Target, a nucleotidyltransferase domain protein from Thermodesulfovibrio: MKGCKIDIQSVKNYLLEKNEKKLAIKTKERDEILSMIRRLSKLWEKYGVERVYLYGSMVEFSFNKYSDIDIAVEPDLDFENLLKLYSEINRYSKREVDIRLLSELPFREKIRKEGILVYERKHSCIFSGMPTMLILIEKNLKLLLKKH

Starting binder, a 76-residue minibinder: QRFSKEYIDTLIKILRRMLRRVNNPEVREEGRREIDEYEEMLDEAEDDDDPRFNRFYRSLYRIYRRIVEAERRADQ

Here is the predicted structure of the unmutated complex.
């Protein structure tokens, strides 16, 4: 039995390729969710939302077909408008969208550091969004180029 | 200001989702019972413009604030 190392290596290669395919499928699904959030720019502007962060299972790739889309928004909205936004956004999405005010979450700094800033309103001053756009672009490039 | 039946129903949906994530079982169960009571009263209302809805909103908003504070305390 001289093939033991070859059998072990073949199993490792198979598992690596299988994991890469699973990640690619989830990445495509998450990209569709990111695109949906970005396309709602008129809705974000209507309610005065300037930033939308994705967090939770969609960032960590631990989501399944039943997982909610967890977003946190800035600045704080008047509560009546938060309820209206919640109702309107859930008419557009197949998945449930859970909207929170970023300031009210105890883990808000983790969201700022590790979440995905999906939407940021552009102002006449071009410089206000530049570092955030760079971080988003860099994160997306890393995900696209990453091989596991 | 008058609140619609749909508006109160949306608030109830939000509260139920927030409660499912609360780690403290006493807060979660007490909140669930309170919300169930308001939802039953909401279902009894036939019109979209019920004077009780202002009281429902204020009570449900207090539940919202309690959940936010419970989340904050659990993180400490």
């Amino acid at each position: 039995m001289k093939g033991c190392k070859i059998d072990i290596q073949s199993v490792k290669n198979y598992l690596l390729e299988k994991n890469e395919k699973k990640l690619a499928i989830k990445t495509k699904e998450r990209d569709e969710i990111l695109s949906m959030i970005r396309r709602l720019s008129k809705l974000w502007e209507k309610y005065g939302v300037e930033r939308v962060y994705l967090y939770g299972s969609m960032v960590e790739f631990s989501f399944n077909k039943y997982s909610d889309i967890d977003i946190a928004v800035e600045p704080d909205l008047d509560f009546e408008n938060l309820l209206k936004l919640y109702s309107e956004i859930n008419r557009y999405s197949k998945r449930e969208v859970d909207i929170r005010l970023l300031s009210e979450l105890p883990f808000r700094e983790k969201i700022r550091k590790e979440g995905i800033l999906v939407y940021e309103r552009k102002h006449s001053c071009i410089f206000s969004g530049m570092p955030t756009m760079l971080i988003l672009i860099e994160k997306n490039l890393k995900l696209l180029l990453k091989k596991h | 200001q008058r609140f619609s039946k749909e508006y109160i129903d949306t608030l109830i949906k939000i509260l139920r989702r927030m409660l499912r994530r609360v780690n403290n079982p006493e807060v979660r169960e007490e909140g669930r019972r309170e919300i169930d009571e308001y939802e039953e009263m909401l279902d009894e209302a036939e019109d979209d413009d019920d004077p009780r809805f202002n009281r429902f909103y204020r009570s449900l908003y207090r539940i919202y604030r309690r959940i936010v504070e419970a989340e904050r305390r659990a993180d400490q």

The site combined a hydrophobic patch (target Phe79, Leu83 and Tyr86), an acidic cluster (target Asp68, Asp70, Glu96 and Asp98) and a stretch carrying target Arg100, Glu104 and Pro106. The binder met it with helices 1 and 3. All structures and outcomes here were computed, and none was measured. Each design was made from, and compared with, the best one so far, called the parent.

Thr10Val replaced a helix 1 threonine that rested against target Leu83 and Tyr86. The replacement was predicted to leave the stability of the complex about unchanged, and it was not kept. Valine touched the same residues, while binder Lys13 gained contact with target Tyr86 and a salt bridge to target Glu96. The two side chains are similar in shape, so the threonine hydroxyl probably contributed little.

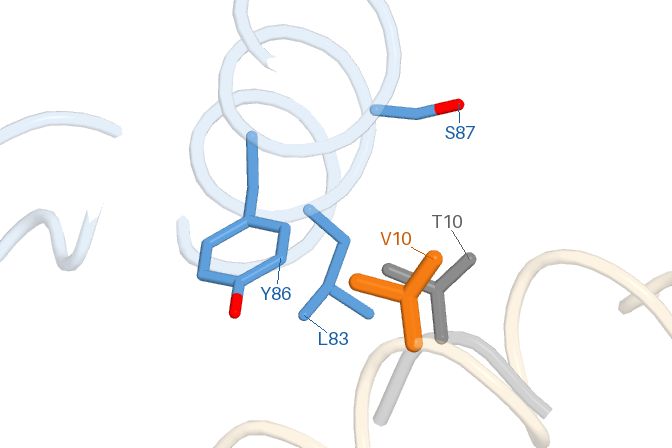
Thr10Val, with the old side chain in gray, the new one in orange, and target Leu83, Tyr86 and Ser87 in blue. In every panel, a dashed line is a polar contact in that particular model; only those that persist from model to model count as bonds in the text.

Ile14Glu/Tyr64Val changed both helices. Ile14, in helix 1, lay against target Tyr86, while Tyr64, in helix 3, touched target Phe79 and Glu104 and hydrogen-bonded to the latter. The pair greatly impaired predicted binding and was dropped. The binder could no longer be placed reliably on the target. A charge beside the hydrophobic patch, the loss of an aromatic ring, or both could have been responsible.

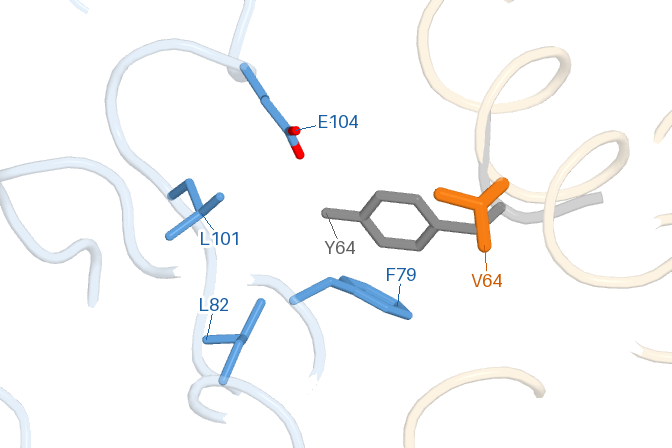
Tyr64Val laid onto the parent's pose, with target Phe79, Leu82, Leu101 and Glu104.

Tyr7Asn/Tyr64Val combined the same helix 3 replacement with one in helix 1, where Tyr7 touched target Glu80 and Leu83 and hydrogen-bonded to the Glu80 backbone. This binder was expected to stick far less tightly, so the parent stayed. Again no dependable pose emerged. The shared Tyr64Val was a natural suspect in both designs, but it was never tested alone.

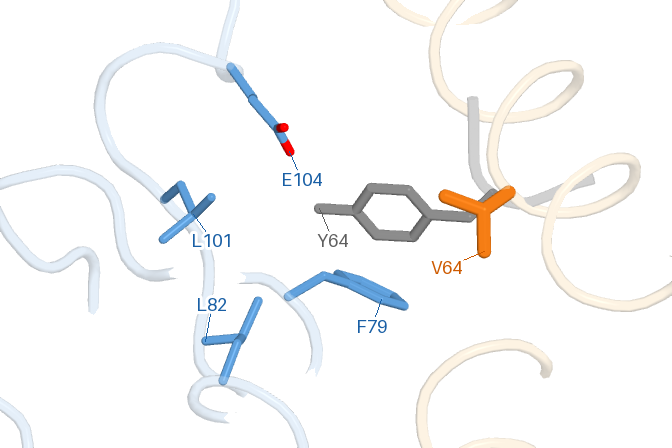
Tyr64Val from this design, overlaid on the parent's pose beside target Phe79, Leu82, Leu101 and Glu104.

Glu71Asn altered a helix 3 glutamate that formed a salt bridge with target Arg100 and leaned on target Pro106. The modelled complex was strongly destabilized, and the design was set aside. Its position on the target was too uncertain to assign contacts. Asparagine is shorter and neutral, so loss of the charge pair was a plausible cause.

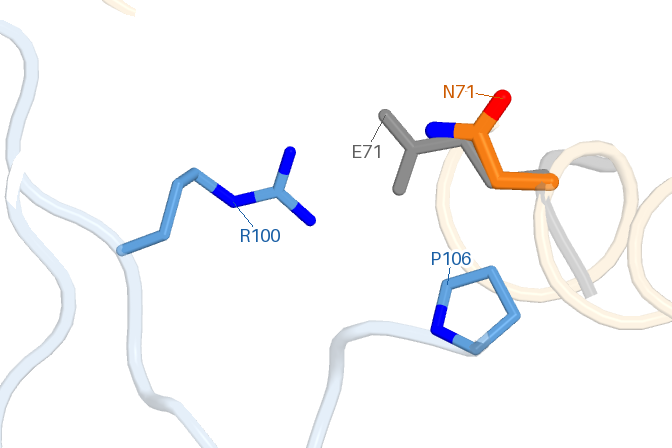
Glu71Asn laid onto the parent's pose, with target Arg100 and Pro106.

Tyr57Val exchanged a helix 3 ring that sat against target Phe79 for a small branched side chain. By the prediction, this probably impaired binding severely, and it was not carried forward. Valine made no consistent contact with the target. It was likely too short to reach the phenylalanine, and its branching near the backbone also tends to suit helices poorly.

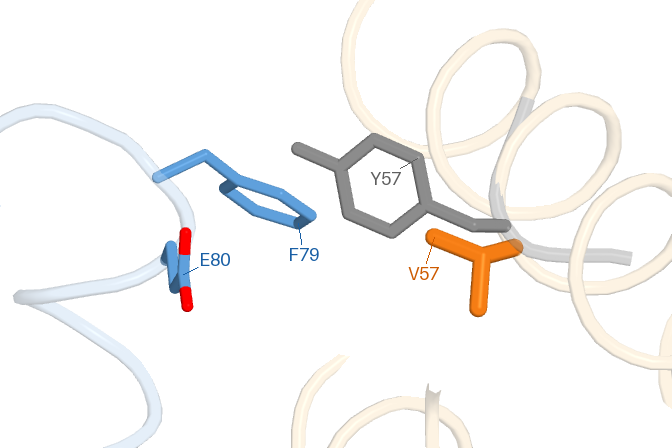
Tyr57Val with target Phe79 and Glu80.

Glu71Asp returned to the residue that met target Arg100 and Pro106, keeping its charge and removing one methylene. The binder was predicted to hold on much less tightly, and the glutamate stayed. Aspartate only grazed those two residues. Taken with the asparagine result, this suggested that a negative charge was not enough without the length to deliver it.

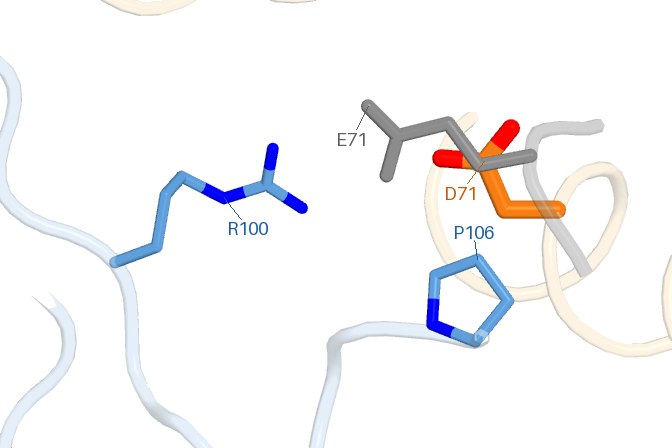
Glu71Asp with target Arg100 and Pro106.

Tyr7Arg put a long, positive side chain in place of the helix 1 tyrosine that contacted target Glu80 and Leu83. It stabilized the computed complex, and this design became the parent. Arginine gave up the backbone hydrogen bond and lay along target Leu83 and Lys84. Its aliphatic stem may have stood in for the ring while its charge suited nearby target Glu80, although no salt bridge appeared at this stage.

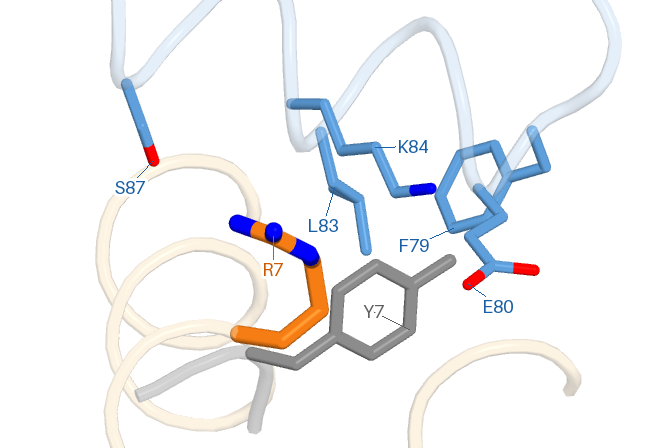
Tyr7Arg with target Phe79, Glu80, Leu83, Lys84 and Ser87.

Leu11Val shortened a helix 1 residue that nestled against target Phe79 and Leu83. It impaired predicted binding and was not kept. Valine still touched both, and binder Arg21 gained a hydrogen bond to target Tyr55. However, binder Phe3 left target Glu80, and binder Glu6 lost its salt bridge to target Arg91. The local contacts did not explain the result, though the branched valine may have shifted how the helix sat.

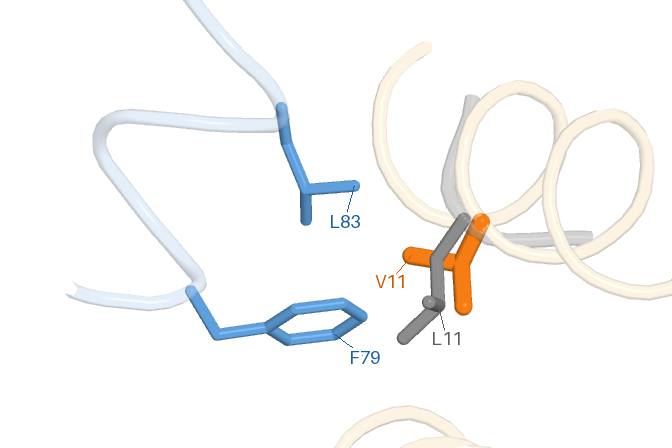
Leu11Val with target Phe79 and Leu83.

Ile14Tyr placed an aromatic ring where the helix 1 isoleucine touched target Tyr86. The binder was expected to stick more tightly, and Tyr14 joined Arg7 in the new parent. Tyrosine contacted target Leu83 as well as Tyr86 and hydrogen-bonded to the backbone of target Ile99. A broad ring with a polar tip probably suited this spot well enough to outweigh the packing lost between binder Arg7 and target Leu83 and Lys84, and between binder Tyr64 and target Glu104.

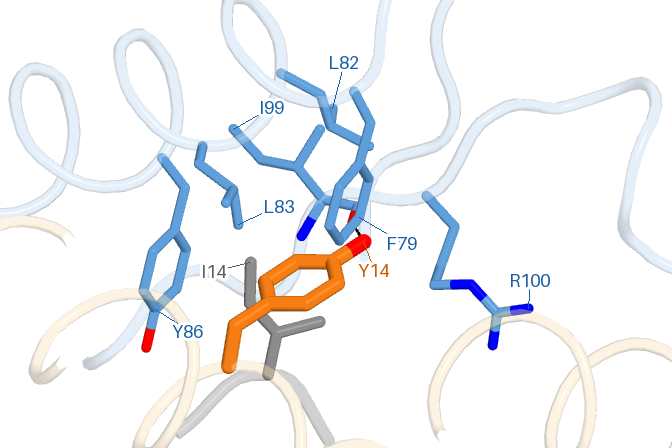
Ile14Tyr with target Phe79, Leu82, Leu83, Tyr86, Ile99 and Arg100.

Val68Arg introduced a positive charge at a helix 3 position that rested on target Glu104. The replacement was predicted to destabilize the complex, so valine remained. Arginine kept the contact and formed a salt bridge with that glutamate, but binder Arg65 lost its own bridge to it. The new pairing apparently just displaced an existing one while bringing two positive side chains together.

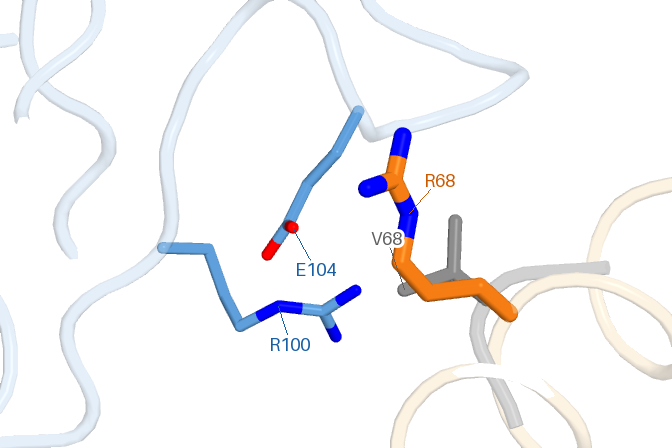
Val68Arg with target Arg100 and Glu104.

Leu11Ala/Arg72Trp trimmed the helix 1 leucine that met target Phe79 and Leu83, and replaced a helix 3 arginine that only brushed target Ser103 and Glu104. Together they improved predicted binding, and both passed into the parent. Trp72 spread over target Glu104, Leu105, Pro106 and Arg108 and hydrogen-bonded to the Glu104 backbone. Ala11 scarcely reached target Leu83, but binder Thr10 picked up that residue, and binder Tyr14 gained target Phe79 and Leu82. The tryptophan's added surface, extra room for Tyr14, or both may have helped, as neither replacement was tested alone.

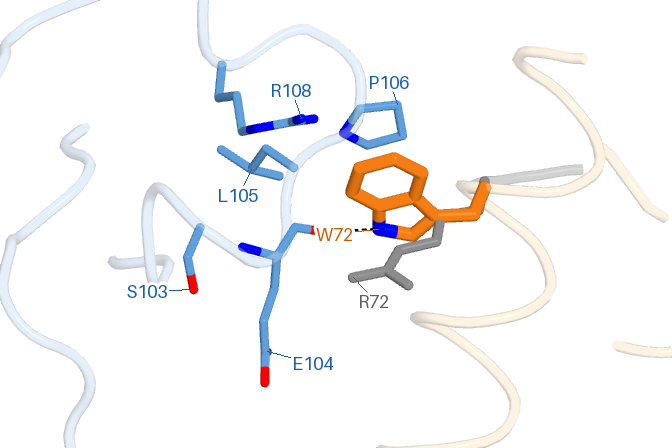
Arg72Trp with target Ser103, Glu104, Leu105, Pro106 and Arg108.

Ala11Gln/Leu60Ala changed two residues in marginal contact, Ala11 in helix 1 with target Leu83 and Leu60 in helix 3 with target Phe79. The modelled binder stuck far less tightly and was discarded. Both new side chains touched those respective partners, and binder Lys13 paired with target Glu96. Yet binder Arg7, Thr10 and Tyr14 lost their packing against target Glu80, Leu83 and Phe79, respectively. Glutamine may have crowded its neighbours, or removing the leucine may have loosened the binder's own core.

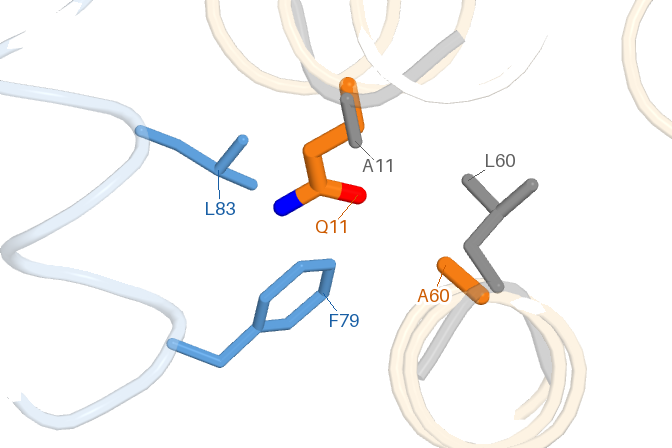
Ala11Gln/Leu60Ala with target Phe79 and Leu83.

Glu71Ile put a hydrophobic residue in place of the glutamate that engaged target Arg100 and Pro106. The computed complex was less stable, and the parent was retained. Isoleucine still touched the proline, but the salt bridge was gone and target Arg100 sat near the like-charged binder Arg21. Binder Tyr14 also lost target Phe79, and binder Arg17 its bridge to target Asp98. All three replacements at position 71 pointed to a need for both charge and reach.

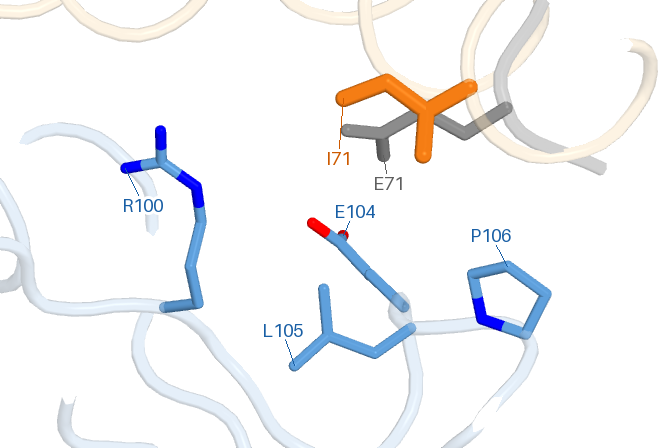
Glu71Ile with target Arg100, Glu104, Leu105 and Pro106.

Arg21Leu removed a helix 1 arginine that formed salt bridges with target Asp70 and Asp98. It made little difference to predicted binding and was not adopted. Leucine found no lasting partner on the target, while binder Arg17 settled against target Asp98. The lost bridges may have been worth little overall, as is common for charge pairs exposed to water.

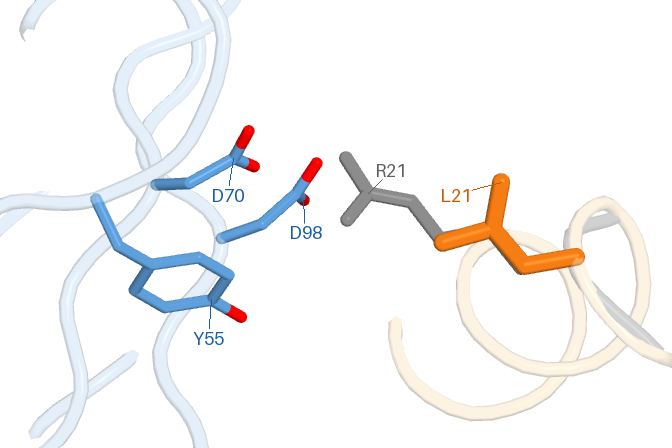
Arg21Leu with target Tyr55, Asp70 and Asp98.

Met18Arg replaced a helix 1 methionine that lay against target Arg100. The binder was expected to stick about as before, and methionine stayed. Arginine preserved the contact, though both it and binder Arg21 now sat close to that like charge. Binder Leu15 gained target Phe79, binder Tyr14 lost target Phe79 and Leu82, and binder Arg17 lost its bridge to target Asp98. These contacts did not explain the absence of a penalty.

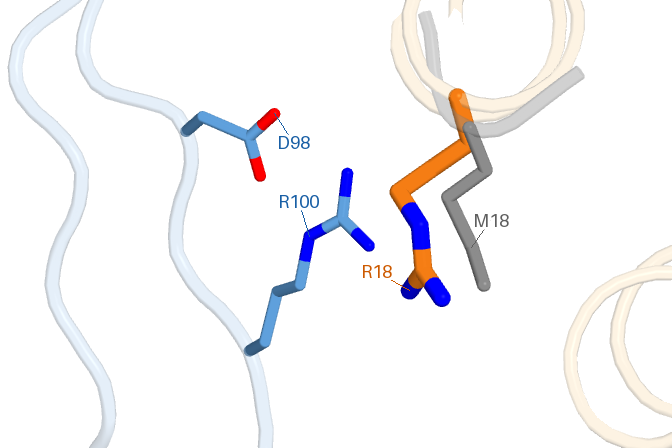
Met18Arg with target Asp98 and Arg100.

Arg17His changed the helix 1 arginine that made salt bridges with target Asp68, Glu96 and Asp98. The predicted stability of the complex was essentially unchanged, and the parent stood. Histidine lost the bridges but touched and hydrogen-bonded to target Glu96, while binder Tyr14 no longer packed against target Ile99. As at position 21, charge pairing with the acidic cluster seemed dispensable, perhaps because the other arginine remained.

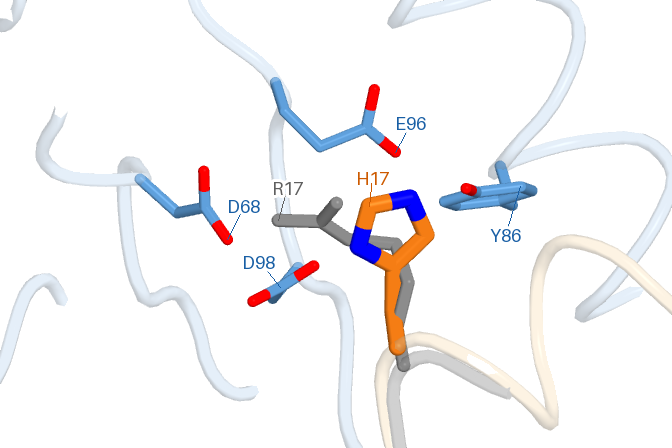
Arg17His with target Asp68, Tyr86, Glu96 and Asp98.

The best design overall was Tyr7Arg/Leu11Ala/Ile14Tyr/Arg72Trp. It was predicted to bind far better than the starting binder, and its interface was modelled with confidence.

Final sequence: QRFSKERIDTAIKYLRRMLRRVNNPEVREEGRREIDEYEEMLDEAEDDDDPRFNRFYRSLYRIYRRIVEAEWRADQ

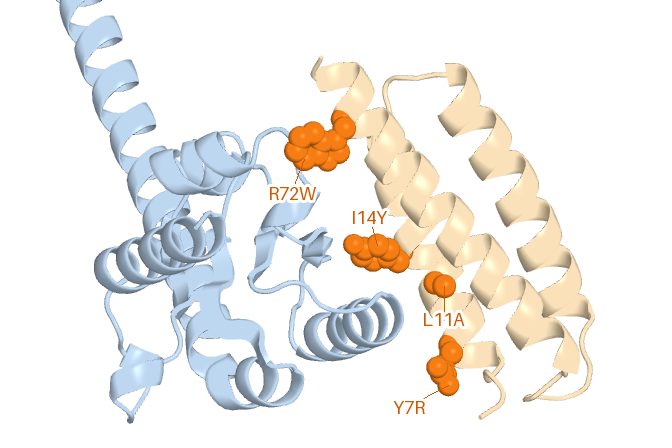
The whole final complex, with the target in pale blue, the binder in pale orange and the side chains that differ from the start as orange spheres.

The predictions favored large aromatic side chains against the target's hydrophobic patch. The clearest cases were binder Tyr14, which spanned target Phe79, Leu82, Leu83 and Tyr86 and hydrogen-bonded to the target Ile99 backbone, and binder Tyr57 on target Phe79. Binder Tyr64, Trp72 along target Glu104 to Arg108, and the small Ala11 also fitted, though their support came only from paired replacements. Among charged residues, the predictions favored a full-length glutamate at binder position 71 to reach target Arg100, and arginine at position 7, which ended in a salt bridge with target Glu80.

Binder positions 10, 17, 18 and 21 each tolerated the one replacement tried, so a visible salt bridge was not by itself a sign of importance. The predictions argued against shortening or neutralizing binder Glu71, against valine at positions 11 and 57 and possibly 64, and against an arginine at position 68 competing for target Glu104. The Ala11Gln/Leu60Ala pair was also disfavored, as were the pairs that put asparagine at binder position 7 or glutamate at position 14.